# Nanobody mutations against an AraC effector-binding domain-containing protein

The target was an AraC effector-binding domain-containing protein from Paenibacillaceae.

Target sequence: MNIEIVERPELKAAVLQIPRDGRLVRDAWAQVSARLKHHPGVADREHGYVFIPEWQWSTEVTTLWVGMVVDHFEGLPSELQQITIPAKRYAKLTVRGNRTHMEEAYGALFGWFEQGPYERDVRDGSFGYEMNRLQPVNPFEIPADDIDYFDYDIYAPIKDETEL

Starting nanobody (VHH), numbered sequentially rather than by an antibody scheme: EVQLVESGGGLVQPGGSLRLSCAASRFSLILYYTYWVRQAPGKGLEWVSEINGFGGTKKYPDSVKGRFTISRDNAKNTLYLQMNSLRPEDTAVYYCAARNAYGYTGYDTGEDYRGQGTLVTVSS

Backbone model:
């Protein structure tokens, strides 16, 4: 598996907060995509995002945010929350394969940080995310129990300003 | 496929010791908080030990504290339960389980993995 360090710009996203459950991710996506179908502020219609609270990483992830990247927050439906993720570096890993391959990818990211020299940013308010390609097959339209092939990018935040 | 397989159960006298093993295949235990539960005859499941994903924090209920020790060998992808000073009330089927606590994906439905169980009988 190939892990790359990439810089990502500031992201603004319109999201729904849900409990950690892949079935609820699909329900949340359906609501987000319907409410933003014609919204002119959507910046990226090619990807669906699942944001992961990195501050829960050392205990248990209980919450996810599902949404779309937008240019601005004006005119957003009141049901959607607004998040801003600062520009920073990420360890990026692309998952392409079955569920075993997906599980191995998260293990590889863990091992990569453990070997150093980079530190995973698990401070309060730090988000990682999964960037899901909606074409040619939108994974959020496949029932959670039926999906058996995965094709998405993992972004794990790197703690910048590691001095000393 | 993804599996947890327990071993090491058996018959032991009161005051004796056993070491249970739980081998995981096709996923990495270090990304999971892992735990042991037991089910005594005619009773519900009782939590008896846990270790978080990085192996730092270990927890026990008062009923086994000081007698049971959980550990994990990440290189062997194996969870252990060392049971000392066994008592008849420790007789149960012991299950290992894993719950993804780290590296969570939006594709996971949040269900725990659990093994088939191994029987521990403590009697004279």
């Amino acid at each position: 598996m190939n892990i790359e360090i990439v810089e990502r710009p500031e992201l603004k996203a319109a999201v729904l907060q849900i409990p950690r459950d892949g079935r609820l991710v699909r329900d949340a996506w359906a609501q987000v995509s319907a409410r933003l179908k014609h919204h002119p502020g959507v910046a990226d219609r090619e990807h669906g995002y699942v944001f992961i609270p990195e501050w829960q990483w050392s205990t248990e992830v209980t919450t996810l945010w599902v949404g779309m990247v937008v240019d601005h927050f004006e005119g957003l439906p009141s049901e959607l929350q607004q998040i801003t993720i600062p520009a920073k570096r990420y360890a990026k890993l692309t998952v392409r394969g079955n569920r075993t391959h997906m599980e191995e990818a998260y293990g590889a990211l863990f091992g990569w940080f453990e070997q150093g020299p980079y530190e995973r940013d698990v401070r309060d308010g730090s988000f990682g995310y999964e960037m899901n390609r909606l074409q040619p097959v939108n994974p959020f339209e496949i029932p959670a129990d039926d999906i058996d092939y995965f094709d998405y990018d993992i972004y794990a935040p790197i703690k910048d300003e590691t001095e000393l | 496929e993804v599996q947890l397989v327990e071993s090491g159960g058996g018959l032991v006298q009161p005051g004796g010791s056993l070491r249970l093993s739980c081998a995981a295949s096709r996923f990495s235990l270090i990304l999971y908080y892992t735990y042991w539960v037991r089910q005594a005859p005619g009773k519900g499941l009782e939590w008896v030990s846990e270790i978080n994903g990085f192996g730092g924090t270990k927890k026990y209920p008062d009923s086994v504290k000081g007698r049971f020790t959980i550990s994990r060998d990440n290189a062997k992808n194996t969870l252990y339960l060392q049971m000392n000073s066994l008592r008849p009330e420790d007789t149960a089927v012991y299950y290992c389980a894993a719950r993804n606590a780290y590296g969570y994906t939006g594709y996971d439905t949040g269900e725990d993995y659990r093994g088939q169980g191994t029987l521990v009988t403590v009697s004279s």

All structures and outcomes here reflect a computational prediction of the interface, and none was measured in a laboratory.

## 1. Y102F

The CDR3 mutation Y102F was computed to be neutral relative to the starting design, which was retained. Phenylalanine kept the tyrosine's packing against target Trp57, Ser58 and Thr59 but, lacking a hydroxyl, lost its hydrogen bond to the Ser58 backbone. Binder Arg26 also left target Thr100. In this background, the ring alone appeared sufficient.

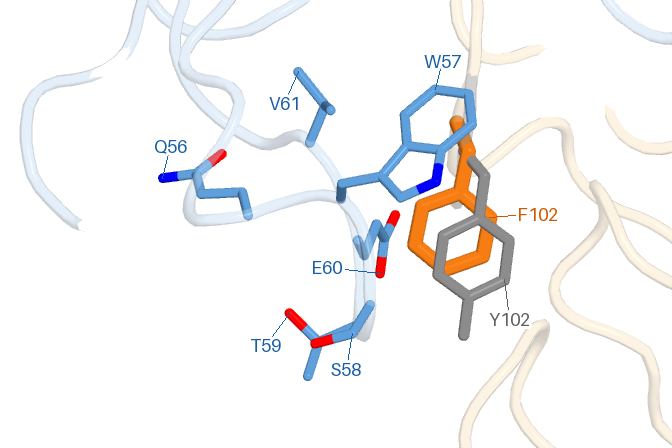
Y102F beside target Trp57, Ser58 and Thr59, with the old side chain gray, the new one orange and target residues blue. Each close-up shows one of several predicted models, with close polar atoms joined by dashes; only those that persist from model to model count as bonds in the text.

## 2. R99G, Y107F, D108E

Together, R99G, Y107F and D108E in CDR3 were computed to be unfavorable. Binder Arg99 had formed a salt bridge with target Glu60, binder Tyr107 a hydrogen bond to target Asn132, and binder Asp108 a backbone hydrogen bond with target Gly22. Glycine and phenylalanine lack the groups needed for the first two interactions, but the variant could not be placed reliably, and no single cause could be assigned.

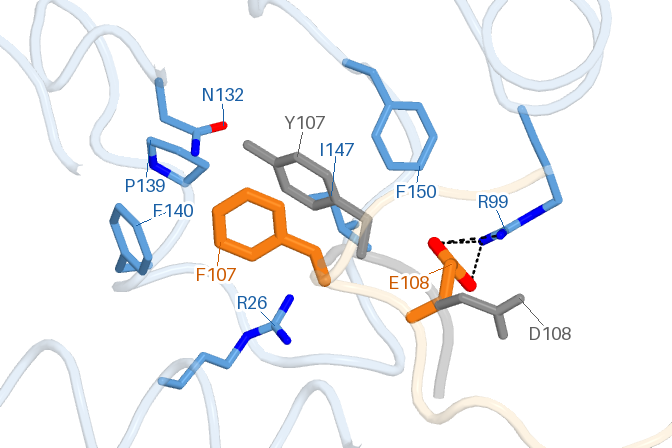
Y107F and D108E with target Arg26, Asn132, Pro139 and Phe150.

## 3. N100D

On its own, N100D in CDR3 was computed to be unfavorable. Binder Asn100 had hydrogen-bonded through its backbone to target Arg20, whereas the variant had no dependable binding geometry. Aspartate has the same backbone and a charge complementary to arginine, so this contact did not explain the result.

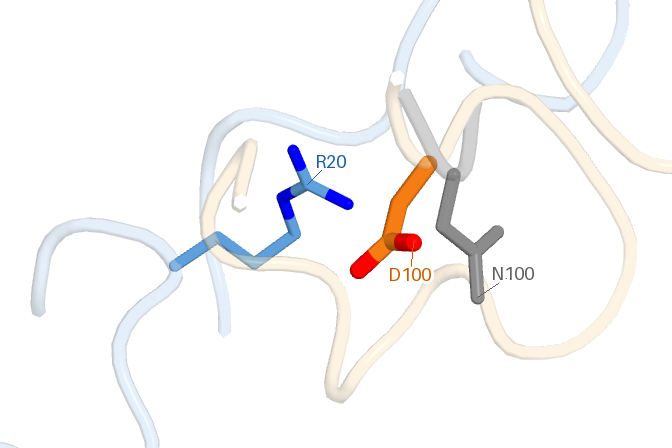
N100D near target Arg20, with the variant laid onto the earlier design's pose.

## 4. F54V, Y102I, Y107V

Combining F54V in CDR2 with Y102I and Y107V made little computed difference. Binder Val54 kept target Phe110 but lost Trp57. Binder Ile102 left target Trp57 through Thr59 and only grazed Arg20 and Tyr106, while binder Val107 retained just target Phe150 from the tyrosine's broad contact patch. The nanobody shifted, and its Ala101 and Gly103 gained backbone hydrogen bonds to target Arg20, which may have offset the lost aromatic packing.

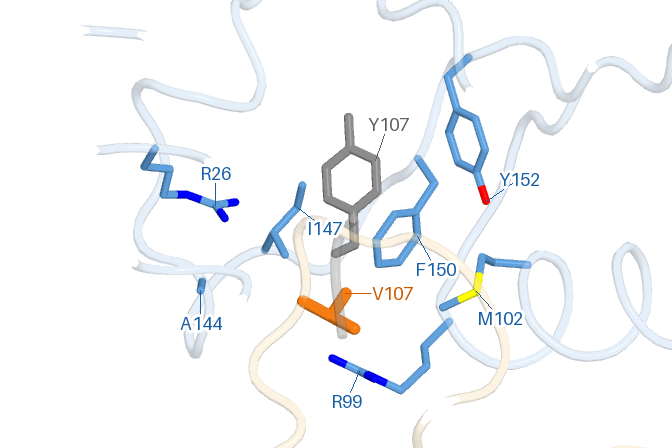
Y107V among target Met102, Ile147, Phe150 and Tyr152.

## 5. G103R, Y107F, E111R

The CDR3 mutations G103R, Y107F and E111R were computed to be unfavorable as a set. Binder Gly103 had lain at the edge of target Trp57 and Tyr106, and binder Glu111 had formed a salt bridge with target Arg23. Arginine might have crowded the first site or been repelled at the second, but the variant's placement was too uncertain to confirm either.

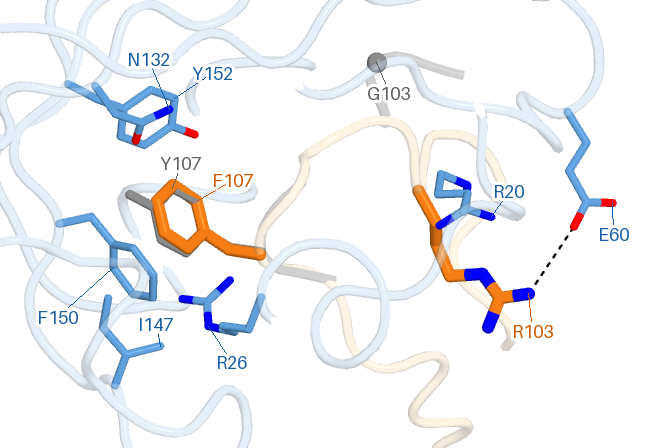
Y107F and G103R with target Arg20, Glu60, Asn132 and Phe150.

## 6. I30R, G103R, Y107F

With I30R in CDR1 accompanying G103R and Y107F, the computed effect was unfavorable. Binder Ile30 had rested against target Phe110, a nonpolar contact that a charged side chain may suit less well. No clear binding mode emerged. The two mutations shared with variant 5 were possible causes, but neither was tested alone.

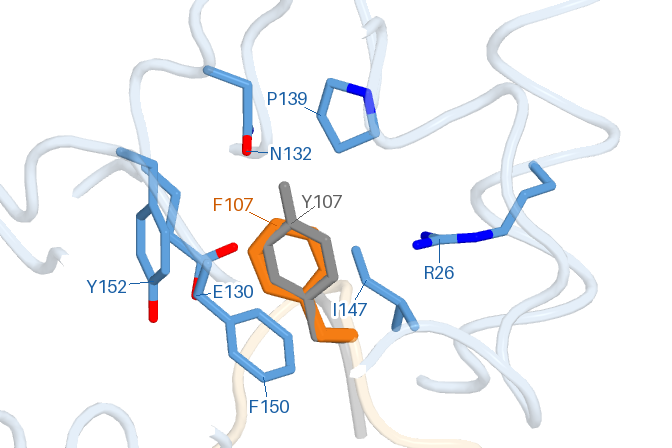
Y107F near target Asn132, Pro139, Ile147 and Tyr152.

## 7. R99Y

The single mutation R99Y was computed to be unfavorable. It removed the positive charge that had paired binder Arg99 with target Glu60, and the nanobody's position became uncertain. Together with variant 2, which carried glycine here, this suggested that the salt bridge mattered and that bulk could not replace it.

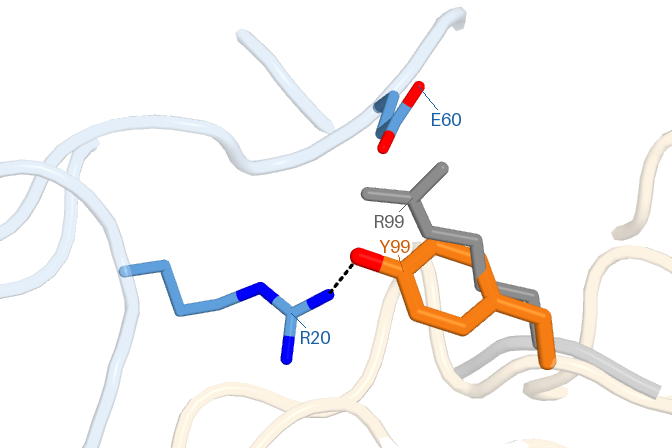
R99Y beside target Arg20 and Glu60.

## 8. N52I, Y102H, Y107F

A variant with N52I in CDR2, Y102H and Y107F was computed to be neutral, leaving the starting sequence as the best design so far. Neither residue at binder position 52 made a persistent contact. Binder His102 preserved the ring packing and hydrogen-bonded to the backbone of target Trp57 and Thr59. Binder Phe107 lost target Met102 and Asn132 but kept Arg26, Pro139, Ile147, Phe150 and Tyr152. Its missing hydroxyl seemed tolerable here, pointing toward the other mutations in variants 2, 5 and 6.

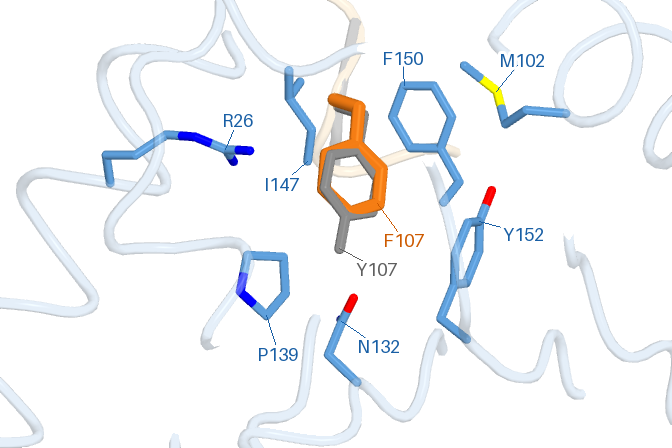
Y107F with target Arg26, Met102, Asn132 and Phe150.

## 9. Y33N, F54Y, Y107F

Spanning all three CDRs, Y33N, F54Y and Y107F were computed to be favorable and were carried forward. Binder Tyr33 had made no stable contact, whereas the smaller Asn33 hydrogen-bonded to the target Thr59 backbone. Binder Tyr54 kept the aromatic contacts with target Trp57 and Phe110, and binder Phe107 stayed against target Pro139, Ile147, Phe150 and Tyr152.

Binder Asn100, Ala101 and Gly103 also gained hydrogen bonds to target Arg20. The added polar contacts plausibly outweighed some lost packing, although no one mutation could be credited.

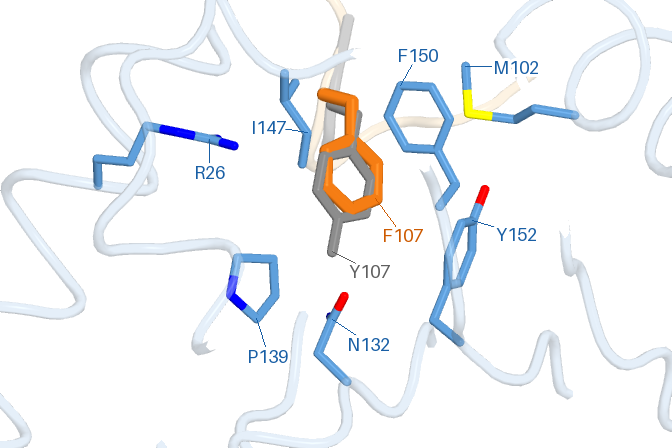
Y107F among target Pro139, Ile147, Phe150 and Tyr152.

## 10. Y102F

Repeated on variant 9, now the best design so far, Y102F was computed to be unfavorable. Binder Tyr102 had packed against target Trp57 and Thr59 and hydrogen-bonded to the Thr59 backbone; phenylalanine kept only Trp57. The contrast with variant 1 suggested that the hydroxyl's value depended on the surrounding interface.

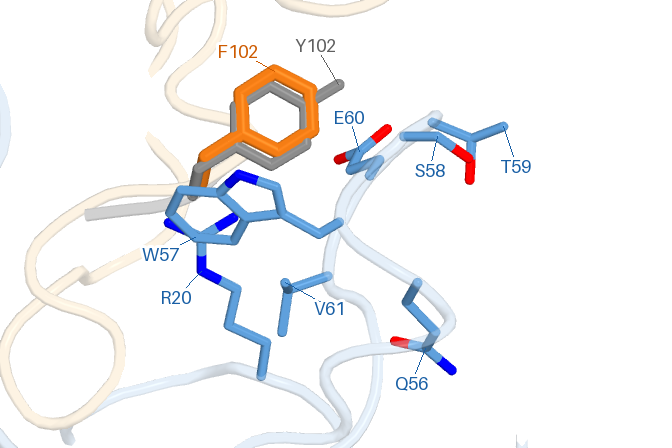
Y102F beside target Trp57, Thr59 and Glu60.

## 11. I30D, A101N, Y102I

The combination of I30D, A101N and Y102I was computed to be strongly unfavorable. Binder Ile30 had contacted target Phe110, and binder Ala101 had fitted against target Glu60 while its backbone bonded to target Arg20 and Val61. No reliable complex was obtained for the variant. A charge at a nonpolar contact, extra bulk at binder position 101 and loss of the neighboring ring could each have contributed.

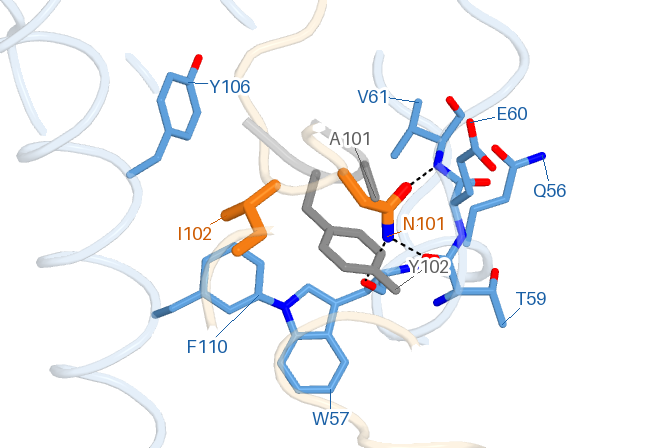
A101N and Y102I with target Trp57, Thr59, Glu60 and Val61.

## 12. G106L

In CDR3, G106L was computed to be favorable and joined the best design so far. Binder Gly106 had offered only backbone hydrogen bonds, to target Arg26 and Glu130. Leucine kept the first and added packing against target Val25, Arg26, Pro139 and Phe140, probably filling a largely hydrophobic site that glycine had left vacant.

Elsewhere, binder Ser28 and Leu31 replaced binder Tyr32 at target Glu103, and binder Ala101 lost its backbone bonds to target Arg20 and Val61.

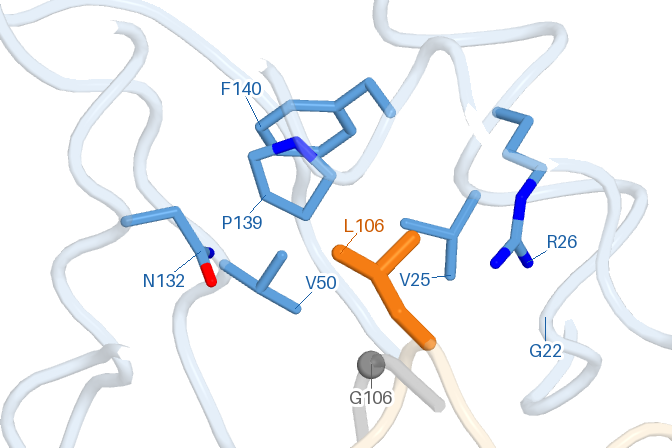
G106L among target Val25, Arg26, Pro139 and Phe140.

## 13. Y102F, G103V, Y104V

The adjacent mutations Y102F, G103V and Y104V had a strongly unfavorable computed effect. In the best design so far, binder Tyr104 lay against target Met102, Glu130, Phe150 and Tyr152 and hydrogen-bonded to target Asn132, much as binder Tyr107 originally had. Valine kept some packing but lost that bond. Binder Phe102 lost the bond to the target Thr59 backbone, and binder Val103 and Asn100 lost theirs to target Arg20. This combined loss of polar contacts may explain the large decline.

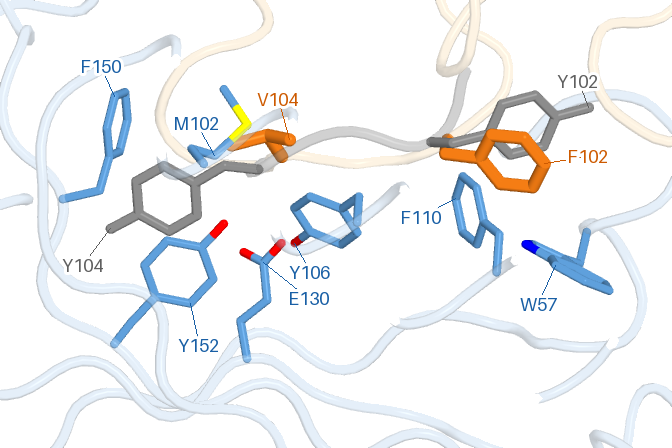
Y104V and Y102F with target Trp57, Met102, Phe110 and Tyr152.

## 14. Y104V

Tested alone, Y104V was computed to be unfavorable. Binder Val104 touched target Met102 and Tyr106 and bonded through its backbone to target Glu130, but did not reach target Asn132, Phe150 or Tyr152. The site appeared to prefer a long aromatic side chain with a polar tip. The milder decline implied that Y102F, G103V or both had added to the penalty in variant 13.

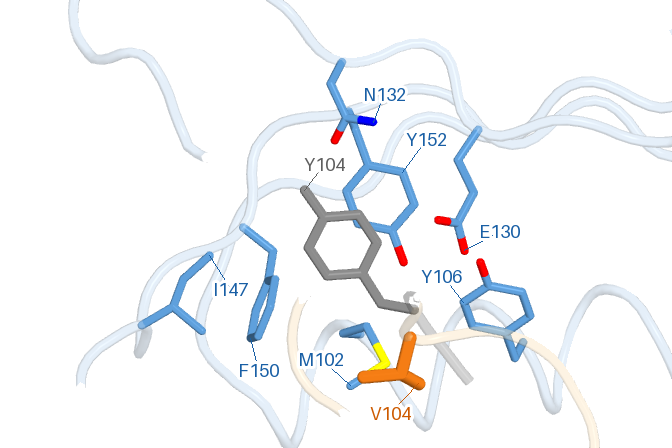
Y104V near target Met102, Asn132, Phe150 and Tyr152.

## 15. N33Y, L106G, F107Y

Restoring three starting residues through N33Y, L106G and F107Y was computed to be strongly unfavorable. Binder Tyr33 lost the bond to target Thr59, and binder Gly106 gave up the leucine's packing. The nanobody shifted, and its Tyr107 recovered its original contacts, including the bond to target Asn132. That recovery apparently could not compensate, consistent with variants 9 and 12.

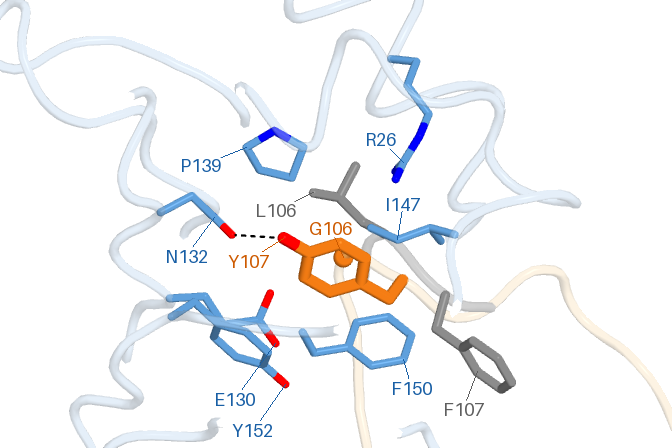
F107Y and L106G with target Arg26, Glu130, Asn132 and Pro139.

## 16. G55S, T105S, T109Y

Together, G55S in CDR2 and T105S and T109Y in CDR3 were computed to be favorable, and all were kept. Binder Ser55 lightly brushed target Ser58, where glycine had made no lasting contact. Binder Ser105 retained the threonine's hydrogen bonds to target Glu130 and its contact with Val50, but lost Leu64. At binder position 109, tyrosine exchanged the threonine's contacts with target Arg23 for packing against target Met102.

Binder Ile30 also gained target Glu103 and Gly107, and binder Leu31 traded target Phe110 for Met102, while binder Tyr102 lost its bond to target Thr59. Added packing along the target helix bearing Met102 may have helped, but the mutations were not separated.

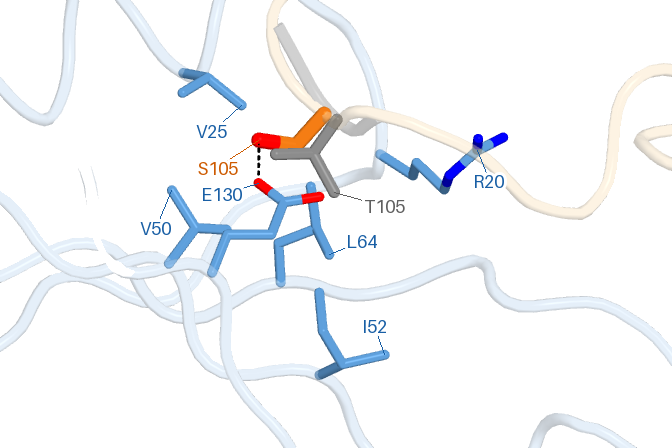
T105S beside target Val50, Leu64 and Glu130.

## 17. I30R, Y54F, G103K

Against this new best design so far, I30R, Y54F and G103K were computed to be strongly unfavorable. Binder Arg30 exchanged the isoleucine's packing for a salt bridge with target Glu104. Binder Phe54 kept target Trp57 and Phe110 but lost Arg120. Replacing a glycine that had made only glancing contacts, binder Lys103 paired with target Glu103 but approached the positive target Arg99. The nanobody shifted, and lost CDR1 packing and charge repulsion may have outweighed the new salt bridges.

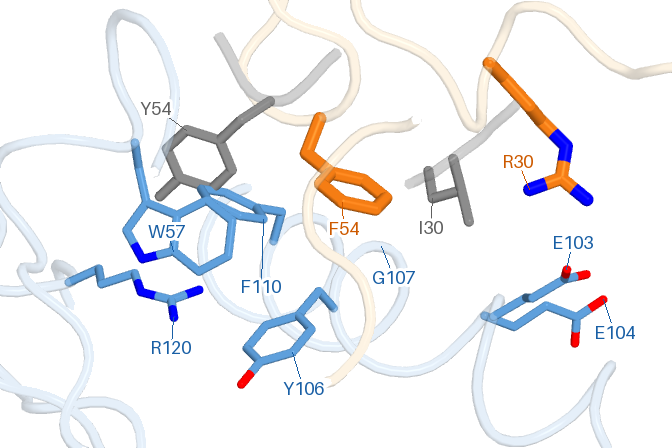
Y54F and I30R with target Trp57, Glu104, Phe110 and Arg120.

## The final design and the target's preferences

Variant 16 was the best design overall, carrying Y33N, F54Y, G55S, T105S, G106L, Y107F and T109Y. It was computed to be far more favorable than the start, with a confidently predicted interface.

Final sequence: EVQLVESGGGLVQPGGSLRLSCAASRFSLILYNTYWVRQAPGKGLEWVSEINGYSGTKKYPDSVKGRFTISRDNAKNTLYLQMNSLRPEDTAVYYCAARNAYGYSLFDYGEDYRGQGTLVTVSS

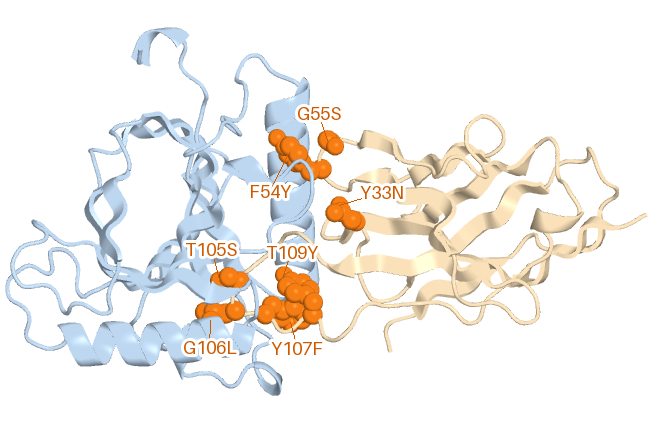
The final complex, with the target pale blue, the binder pale orange and side chains that differ from the start as orange spheres.

The predictions favored an interface carried mainly by CDR3. Single mutations supported a hydrophobic leucine at binder position 106, against target Val25, Pro139 and Phe140, and a tyrosine at binder position 104, reaching target Asn132, Phe150 and Tyr152. They also favored a positive binder Arg99 opposite target Glu60, a neutral binder Asn100 beside target Arg20 and, depending on the background, a ring able to hydrogen-bond at binder position 102, beside target Trp57.

Evidence from combined mutations was less direct. On the binder, it favored nonpolar Ile30 and aromatic Tyr54 against target Phe110, the small polar Asn33 at the target Thr59 backbone, hydroxyl-bearing Ser105 at target Glu130, and aromatic Phe107 and Tyr109 against target Phe150 and Met102, respectively.

The predictions disfavored shrinking binder positions 104 or 106, removing the charge at 99 and adding a negative charge at 100. Every variant that placed a charge at binder position 30 or replaced binder Gly103 was also computed to be unfavorable, although those changes were never tested alone.